Reading an antibody interface on CutA, one edit at a time

Target, CutA: MKNIIIFITTGSKKEAEVIARDLVGKRLAACVSILPSVESVYTWKGRIQASKECLLIAKTEDRLFLKVEKAVKRLHSYECPEIVAFQLSKGSADYMRWIKESTGD
Starting antibody, heavy and light variable domains: VH: QVQLVQSGAELKKPGSSVKVSCKASGYLNETDVFNWVKQAPGQGLEWIGRILVALGNVHYNQDFKDKATLTVDKSTNTAYMELSSLRSEDTAVYYCARDNDDYFDDWGQGTLVTVSS VL: DIQMTQSPSTLSASVGDRVTITCKASENIDDDLSWYQQKPGKAPKLLIYGASSLFTGVPSRFSGSGSGTDFTLTISSLQPDDFATYYCGQFHQKPHTFGQGTKVEVK

In silico complex, binder last:
Amino acid sequence: MKNIIIFITTGSKKEAEVIARDLVGKRLAACVSILPSVESVYTWKGRIQASKECLLIAKTEDRLFLKVEKAVKRLHSYECPEIVAFQLSKGSADYMRWIKESTGD
Amino acid sequence: QVQLVQSGAELKKPGSSVKVSCKASGYLNETDVFNWVKQAPGQGLEWIGRILVALGNVHYNQDFKDKATLTVDKSTNTAYMELSSLRSEDTAVYYCARDNDDYFDDWGQGTLVTVSS
Amino acid sequence: DIQMTQSPSTLSASVGDRVTITCKASENIDDDLSWYQQKPGKAPKLLIYGASSLFTGVPSRFSGSGSGTDFTLTISSLQPDDFATYYCGQFHQKPHTFGQGTKVEVK
Repeated sequence: MKNIIIFITTGSKKEAEVIARDLVGKRLAACVSILPSVESVYTWKGRIQASKECLLIAKTEDRLFLKVEKAVKRLHSYECPEIVAFQLSKGSADYMRWIKESTGD
Repeated sequence: QVQLVQSGAELKKPGSSVKVSCKASGYLNETDVFNWVKQAPGQGLEWIGRILVALGNVHYNQDFKDKATLTVDKSTNTAYMELSSLRSEDTAVYYCARDNDDYFDDWGQGTLVTVSS
Repeated sequence: DIQMTQSPSTLSASVGDRVTITCKASENIDDDLSWYQQKPGKAPKLLIYGASSLFTGVPSRFSGSGSGTDFTLTISSLQPDDFATYYCGQFHQKPHTFGQGTKVEVK
């Protein structure tokens, strides 16, 4: 029914690549784009921190979110990884169909 | 399918350390995980931790994070567990097991570690 | 940590008996539960995964049921090869935890 994109942050490109291949291979995502260099800025224990990370953008169906989360957590080095979804309110019909055809059984 | 072969039994003195190996036959998927499980004599199963082969990511049971160190050698498909500062309560059979979507479908034969003075 | 409680601890049975072993989780684990068989001096062997899915090569007399917190392993007609210790294990969250075990022994 609905398509989503899922943002997943990893500590390294190698980790991002392993997770991306796993999600696509299991048909849990139609495509995973990897942004190889992201700087994350946040507060930890009262101090501002900055970290170099990678961002995965997974394109999939809404109904698969929990399966994606489980697969990512199995492989991810962080105890609480960033796994957040955005609903695709619009998309080209051919692309949106391709997502559904490329995911699930 | 995948056969896991562990190193042989060890007799150790208190305060020493031991390194147990677990070698997988054939090639592993990059998402394969080695798990380690303790079974003290006459007791049940206790999960120690796991290591993801491709990345070396380790997750420990908190009860073992100061006892066990997990490593992997990707070139030989061999996982290692080092137990430090051995005490009598560390006497157990230690198993490695392959993880397939968080269930242990392949197990090594076990390695008996005996700690006695 | 999720505590897994098996019952009974020991079960005496005869060949042909229907055997039922239960496993209770201290919190919801969905269907993320597996059952293992272990014989003395041997590694555990996977029987059931996902609470109810029979692992390849395991005889159909073994079955699993349940979800959430209450799970059951059933052996419909006990065979001589089935005298062993059985463990449930949860893989819903880390640390992974096991029940204390159920020994099925000759009556």

CutA is a small protein named for its link to tolerance of divalent metal ions. Both the structures and the binding changes described here are a computer model's predictions; nothing was measured. Residues are numbered sequentially along each chain, not by an antibody scheme.

The site on CutA is mostly helical and rich in positive charge: K14, K26, K70, K73 and R74, with acidic E15 and D22 and greasy V18 and L75 among them. H76 and S77 lie in a neighboring loop. In the starting model, the heavy chain does most of the work. Its D99 and D101 form salt bridges with R74 and K26, E30 pairs with R21, and L55 nestles against K14, E15 and V18. From the light chain, D32 reaches K70. Each round below edits the best design so far, and an edit is kept only if the model predicts a gain.

Round 1 is heavy V33A, in CDR-H1. It brings a predicted gain and is carried forward. Both side chains make only slight contact with CutA's R74, so the benefit isn't a new direct contact. Heavy R50 even loses a side-chain hydrogen bond to R74's backbone, while light F91 now rests on K70. Perhaps the smaller alanine simply eases the packing around it.

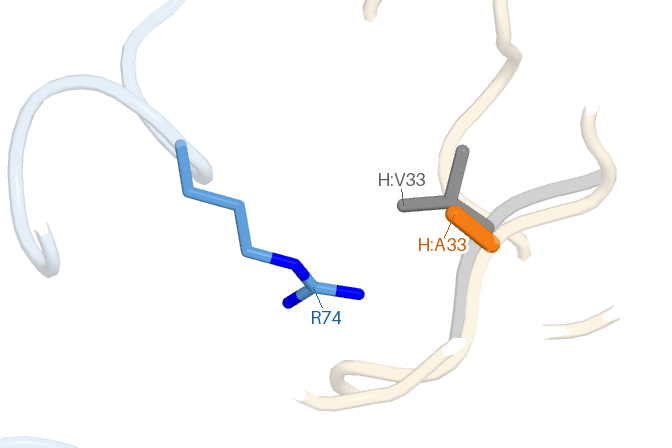
Close-up of heavy V33A, with the old side chain in gray, the new one in orange and CutA's R74 in blue. The close-ups each come from a single predicted structure, whose polar contacts are dashed; a bond that most other predictions lack is treated as absent in the text.

Round 2 tries heavy R50E, in CDR-H2, and the result is a predicted loss. Arginine sits near R74, a like charge, so an acid looks sensible on paper. Yet E50 forms no salt bridge and touches R74 only lightly. Heavy D102 gains a salt bridge with K70 but no longer rests on R74, and heavy N100 loses a backbone hydrogen bond there. One possible reason is that another negative charge fits poorly beside the acids of CDR-H3.

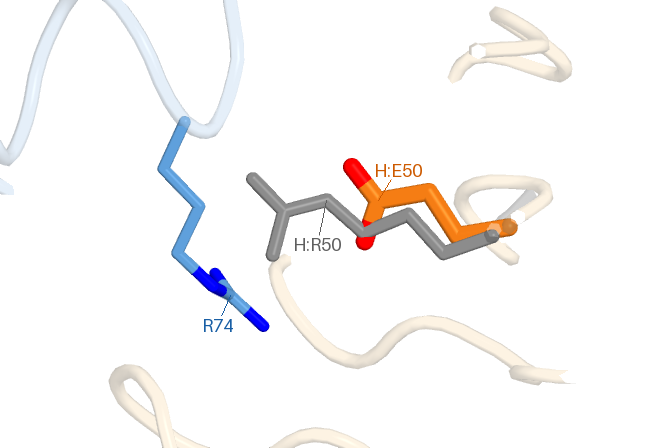
Close-up of heavy R50E beside CutA's R74.

Round 3 turns to heavy L55T, also in CDR-H2. The model predicts a loss. Leucine covers K14, E15 and V18, whereas threonine reaches only V18. Threonine is smaller and more polar, which probably leaves this greasy contact underfilled, even though R50 regains its hydrogen bond to R74's backbone.

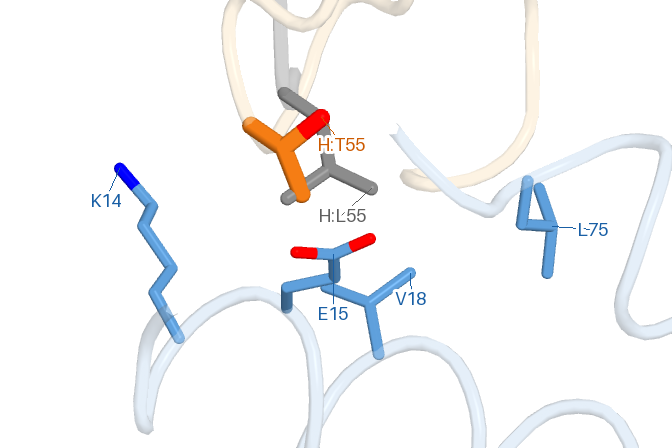
Close-up of heavy L55T with CutA's K14, E15, V18 and L75.

Round 4 pairs heavy T31E + light K94E, in CDR-H1 and CDR-L3. Together they give a predicted loss. Heavy T31 touches D22 and L75; E31 keeps its backbone hydrogen bond to R74 but puts a negative charge near the negative D22. Light K94 had a side-chain hydrogen bond to K73's backbone, and E94 makes no lasting contact. Either change could plausibly hurt, and the pair can't be separated.

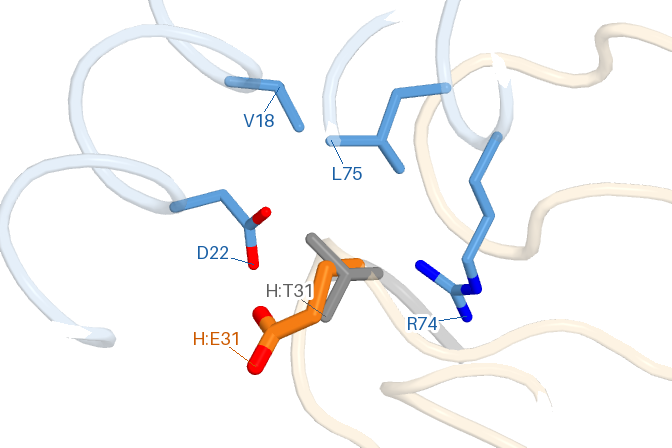
Close-up of heavy T31E with CutA's V18, D22, R74 and L75.

Round 5 combines heavy T31S + heavy L52I, in CDR-H1 and CDR-H2. A predicted gain follows, so both edits stay. S31 keeps threonine's contacts and adds a hydrogen bond to D22, a natural match for a small polar side chain. I52 rests on L75 just as leucine did. Heavy N100 also gains hydrogen bonds to K26. The new bond at D22 may help, but the two edits were never tested apart.

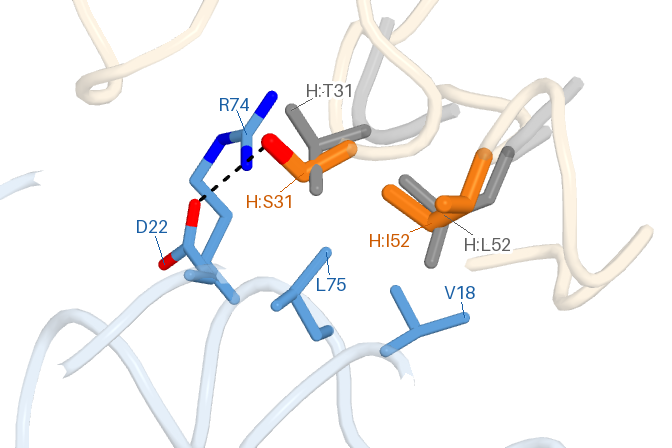
Close-up of heavy T31S and heavy L52I with CutA's V18, D22, R74 and L75.

Round 6 tests heavy L55Y, with a predicted loss as the outcome. Tyrosine still covers K14, E15 and V18, and even adds a side-chain hydrogen bond to L75's backbone. Against that, heavy D99 loses its backbone hydrogen bond to R74. Tyrosine's extra bulk may disturb the neighboring fit, though the contacts don't settle it.

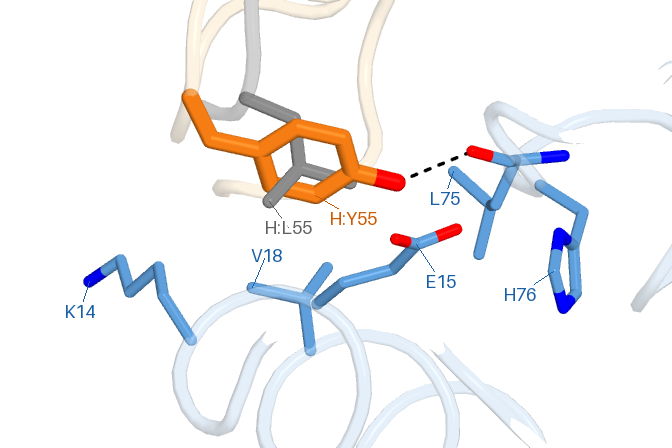
Close-up of heavy L55Y with CutA's K14, E15, V18, L75 and H76.

Round 7 joins heavy S31R + light D32L, in CDR-H1 and CDR-L1, and yields a predicted loss. R31 forms a salt bridge with D22 but also sits near K26 and R74, both positive like itself. L32 still touches K70 but can't keep aspartate's salt bridge, though heavy D102 picks one up. Heavy N100 loses its hydrogen bonds to K26 as well. Misplaced charge is a likely theme, with the blame shared between two edits.

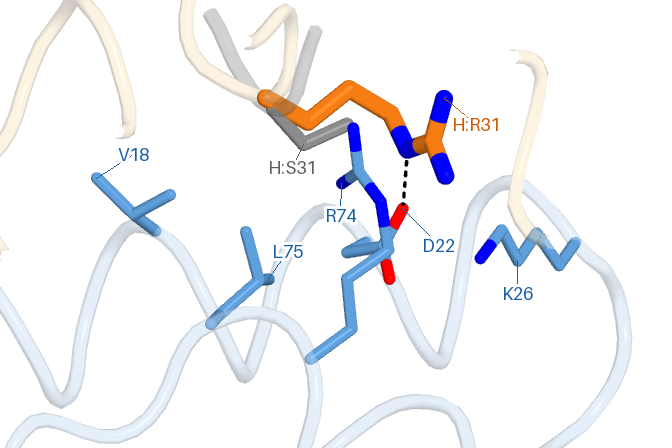
Close-up of heavy S31R with CutA's V18, D22, K26, R74 and L75.

Round 8 is heavy N100S, in CDR-H3. The predicted binding is essentially unchanged, and the edit isn't kept. Asparagine's side chain has a hydrogen bond to K26 that serine lacks, but the backbone hydrogen bonds to K26 and R74 remain. Those may matter more here than the side chain.

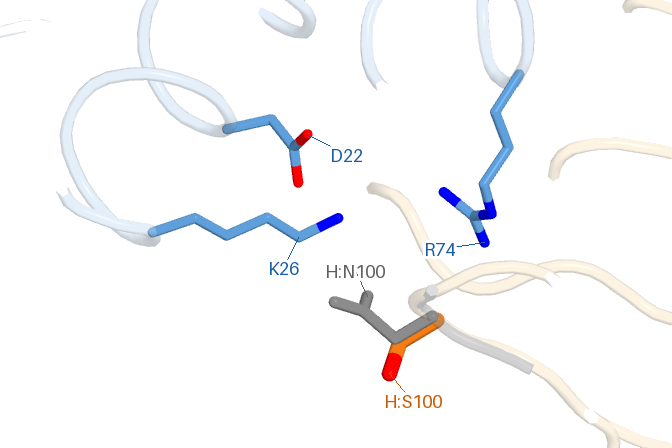
Close-up of heavy N100S with CutA's D22, K26 and R74.

Round 9 returns to CDR-H2 with heavy R50S: no real predicted change, so arginine stays. Serine makes no lasting contact with CutA, and D99 loses a backbone hydrogen bond to R74. Removing a positive charge from near R74 may offset what is lost.

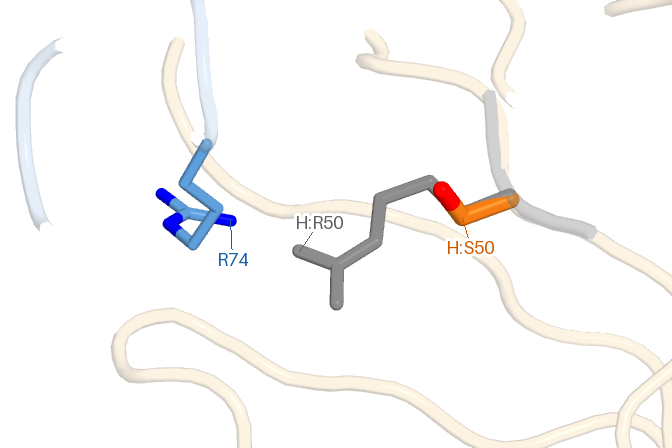
Close-up of heavy R50S beside CutA's R74.

Round 10 brings heavy D101E, in CDR-H3. It comes out about level with the best design so far, and aspartate is retained. In the model, D101's salt bridge with K26 gives way to looser contact from the longer glutamate. Both side chains are acidic, which may be why so little changes.

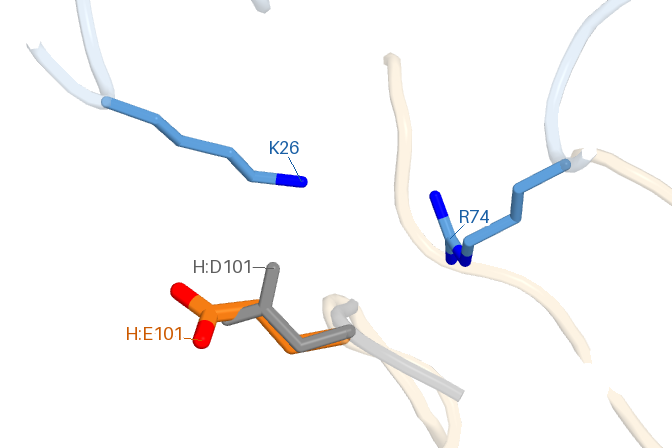
Close-up of heavy D101E with CutA's K26 and R74.

Round 11 replaces two acids in the same loop, heavy D99Y + heavy D101M. The outcome is a large predicted loss. Y99 lies against R74 but has no charge for a salt bridge, and M101 loses touch with K26. N100's backbone hydrogen bonds to both residues vanish too. Losing two negative charges opposite two positive ones is a plausible cause, though the edits can't be ranked.

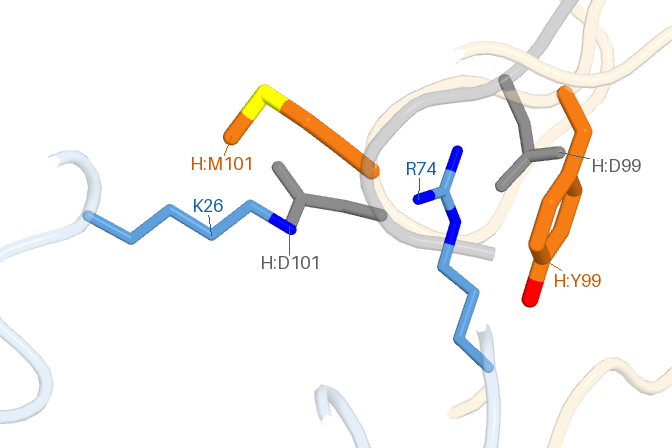
Close-up of heavy D99Y and heavy D101M with CutA's K26 and R74.

Round 12 sets heavy A33Q + heavy L55Y together, and a large predicted loss results. Q33 gains a side-chain hydrogen bond to R74's backbone, and Y55 gains one to L75's. Meanwhile, heavy N57 and H59 lose theirs to L75 and H76. L55Y alone cost less against this same design, so Q33 seems to add to the harm, perhaps through its size.

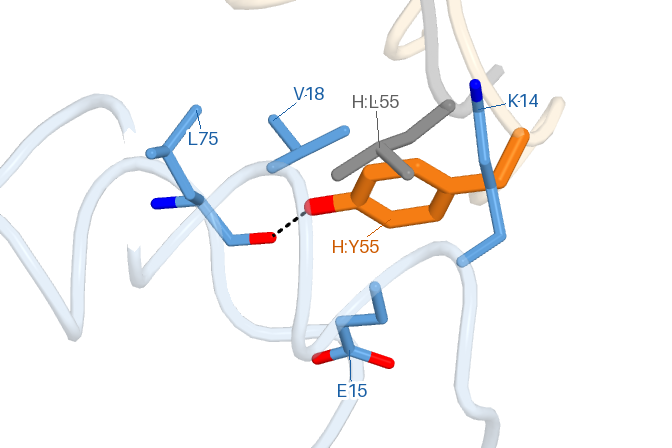
Close-up of heavy L55Y with CutA's K14, E15, V18 and L75.

Round 13 moves to the light chain with F91D, in CDR-L3. The model predicts a gain, and the edit is carried forward. Phenylalanine only grazes K70, while D91 forms a salt bridge and a backbone hydrogen bond with it. Heavy D102 gains a salt bridge to K70 as well. An acid facing a lysine is the likely reason.

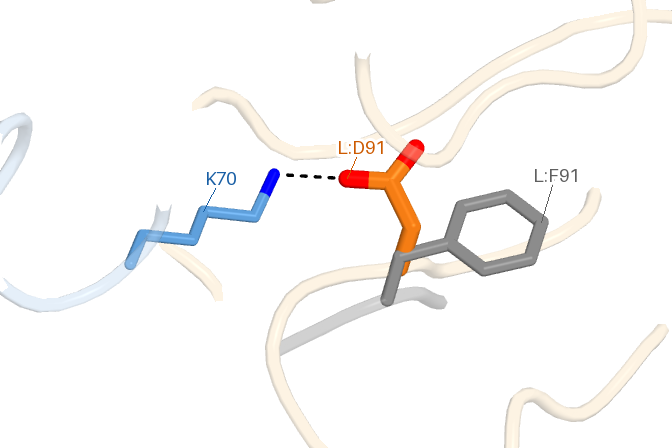
Close-up of light F91D beside CutA's K70.

Round 14 revisits CDR-H1 with heavy A33K, and the prediction is a large loss. K33 reaches R74, but both are positive. S31 and D99 lose their backbone hydrogen bonds to R74, and D99 its salt bridge, though D102 gains one. Repulsion and added bulk are both reasonable suspects.

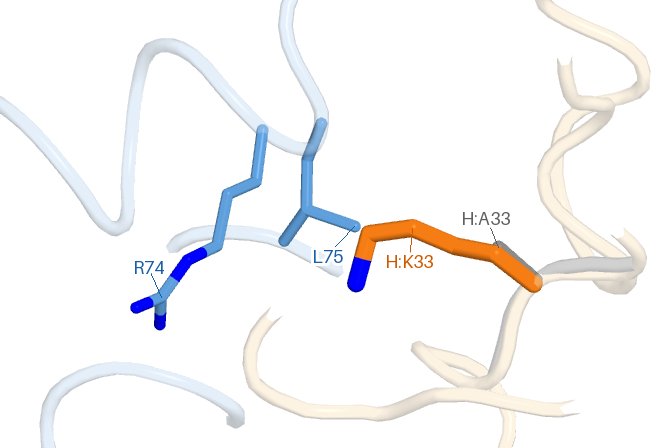
Close-up of heavy A33K with CutA's R74 and L75.

Round 15 is light S53N, in CDR-L2. It makes no meaningful predicted difference and isn't adopted. Neither side chain has a lasting contact with CutA, which fits the flat result.

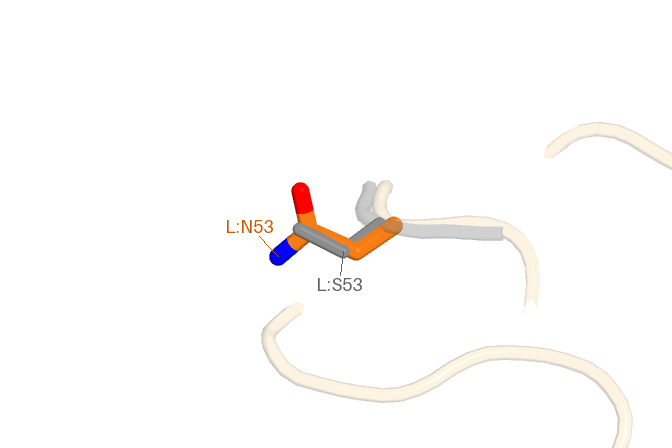
Close-up of light S53N, with no CutA residue near enough to be drawn.

The best design overall is therefore the one from round 13, carrying heavy V33A, T31S and L52I and light F91D, with a large predicted gain over the start.

Final antibody, heavy and light variable domains: VH: QVQLVQSGAELKKPGSSVKVSCKASGYLNESDAFNWVKQAPGQGLEWIGRIIVALGNVHYNQDFKDKATLTVDKSTNTAYMELSSLRSEDTAVYYCARDNDDYFDDWGQGTLVTVSS VL: DIQMTQSPSTLSASVGDRVTITCKASENIDDDLSWYQQKPGKAPKLLIYGASSLFTGVPSRFSGSGSGTDFTLTISSLQPDDFATYYCGQDHQKPHTFGQGTKVEVK

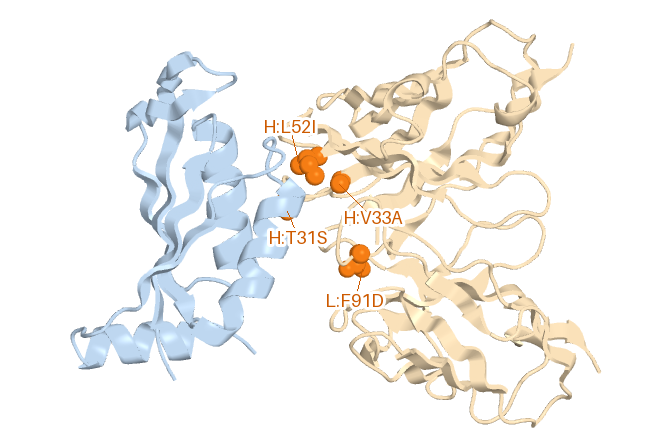
The whole final complex, with CutA in pale blue, the antibody in pale orange and the side chains that differ from the start as orange spheres.

What does this site want from a binder? Above all, the predictions favor acids facing its positive patch. Light D91 opposite K70 has the clearest support, since it was tested alone. Heavy D99 and D101, opposite R74 and K26, look important as a pair, and glutamate seems tolerated at 101. Light D32 also pairs with K70, but its replacement was tested only alongside another edit.

Charge has to land in the right place, though. An acid at heavy 50 is predicted to hurt, while arginine and serine there are about equal. At heavy 31, beside D22, small polar serine is the best supported choice; glutamate and arginine both appeared in losing pairs.

Size matters too. Heavy 33 favors small alanine over valine and lysine, and glutamine fared badly in a pair. Heavy 55 favors leucine, which covers K14, E15 and V18, over smaller threonine or bulkier tyrosine. Heavy 52 suits a greasy side chain against L75, with isoleucine's own contribution unproven. The broader lesson is to avoid buying one new hydrogen bond with bulk or charge that unsettles its neighbors.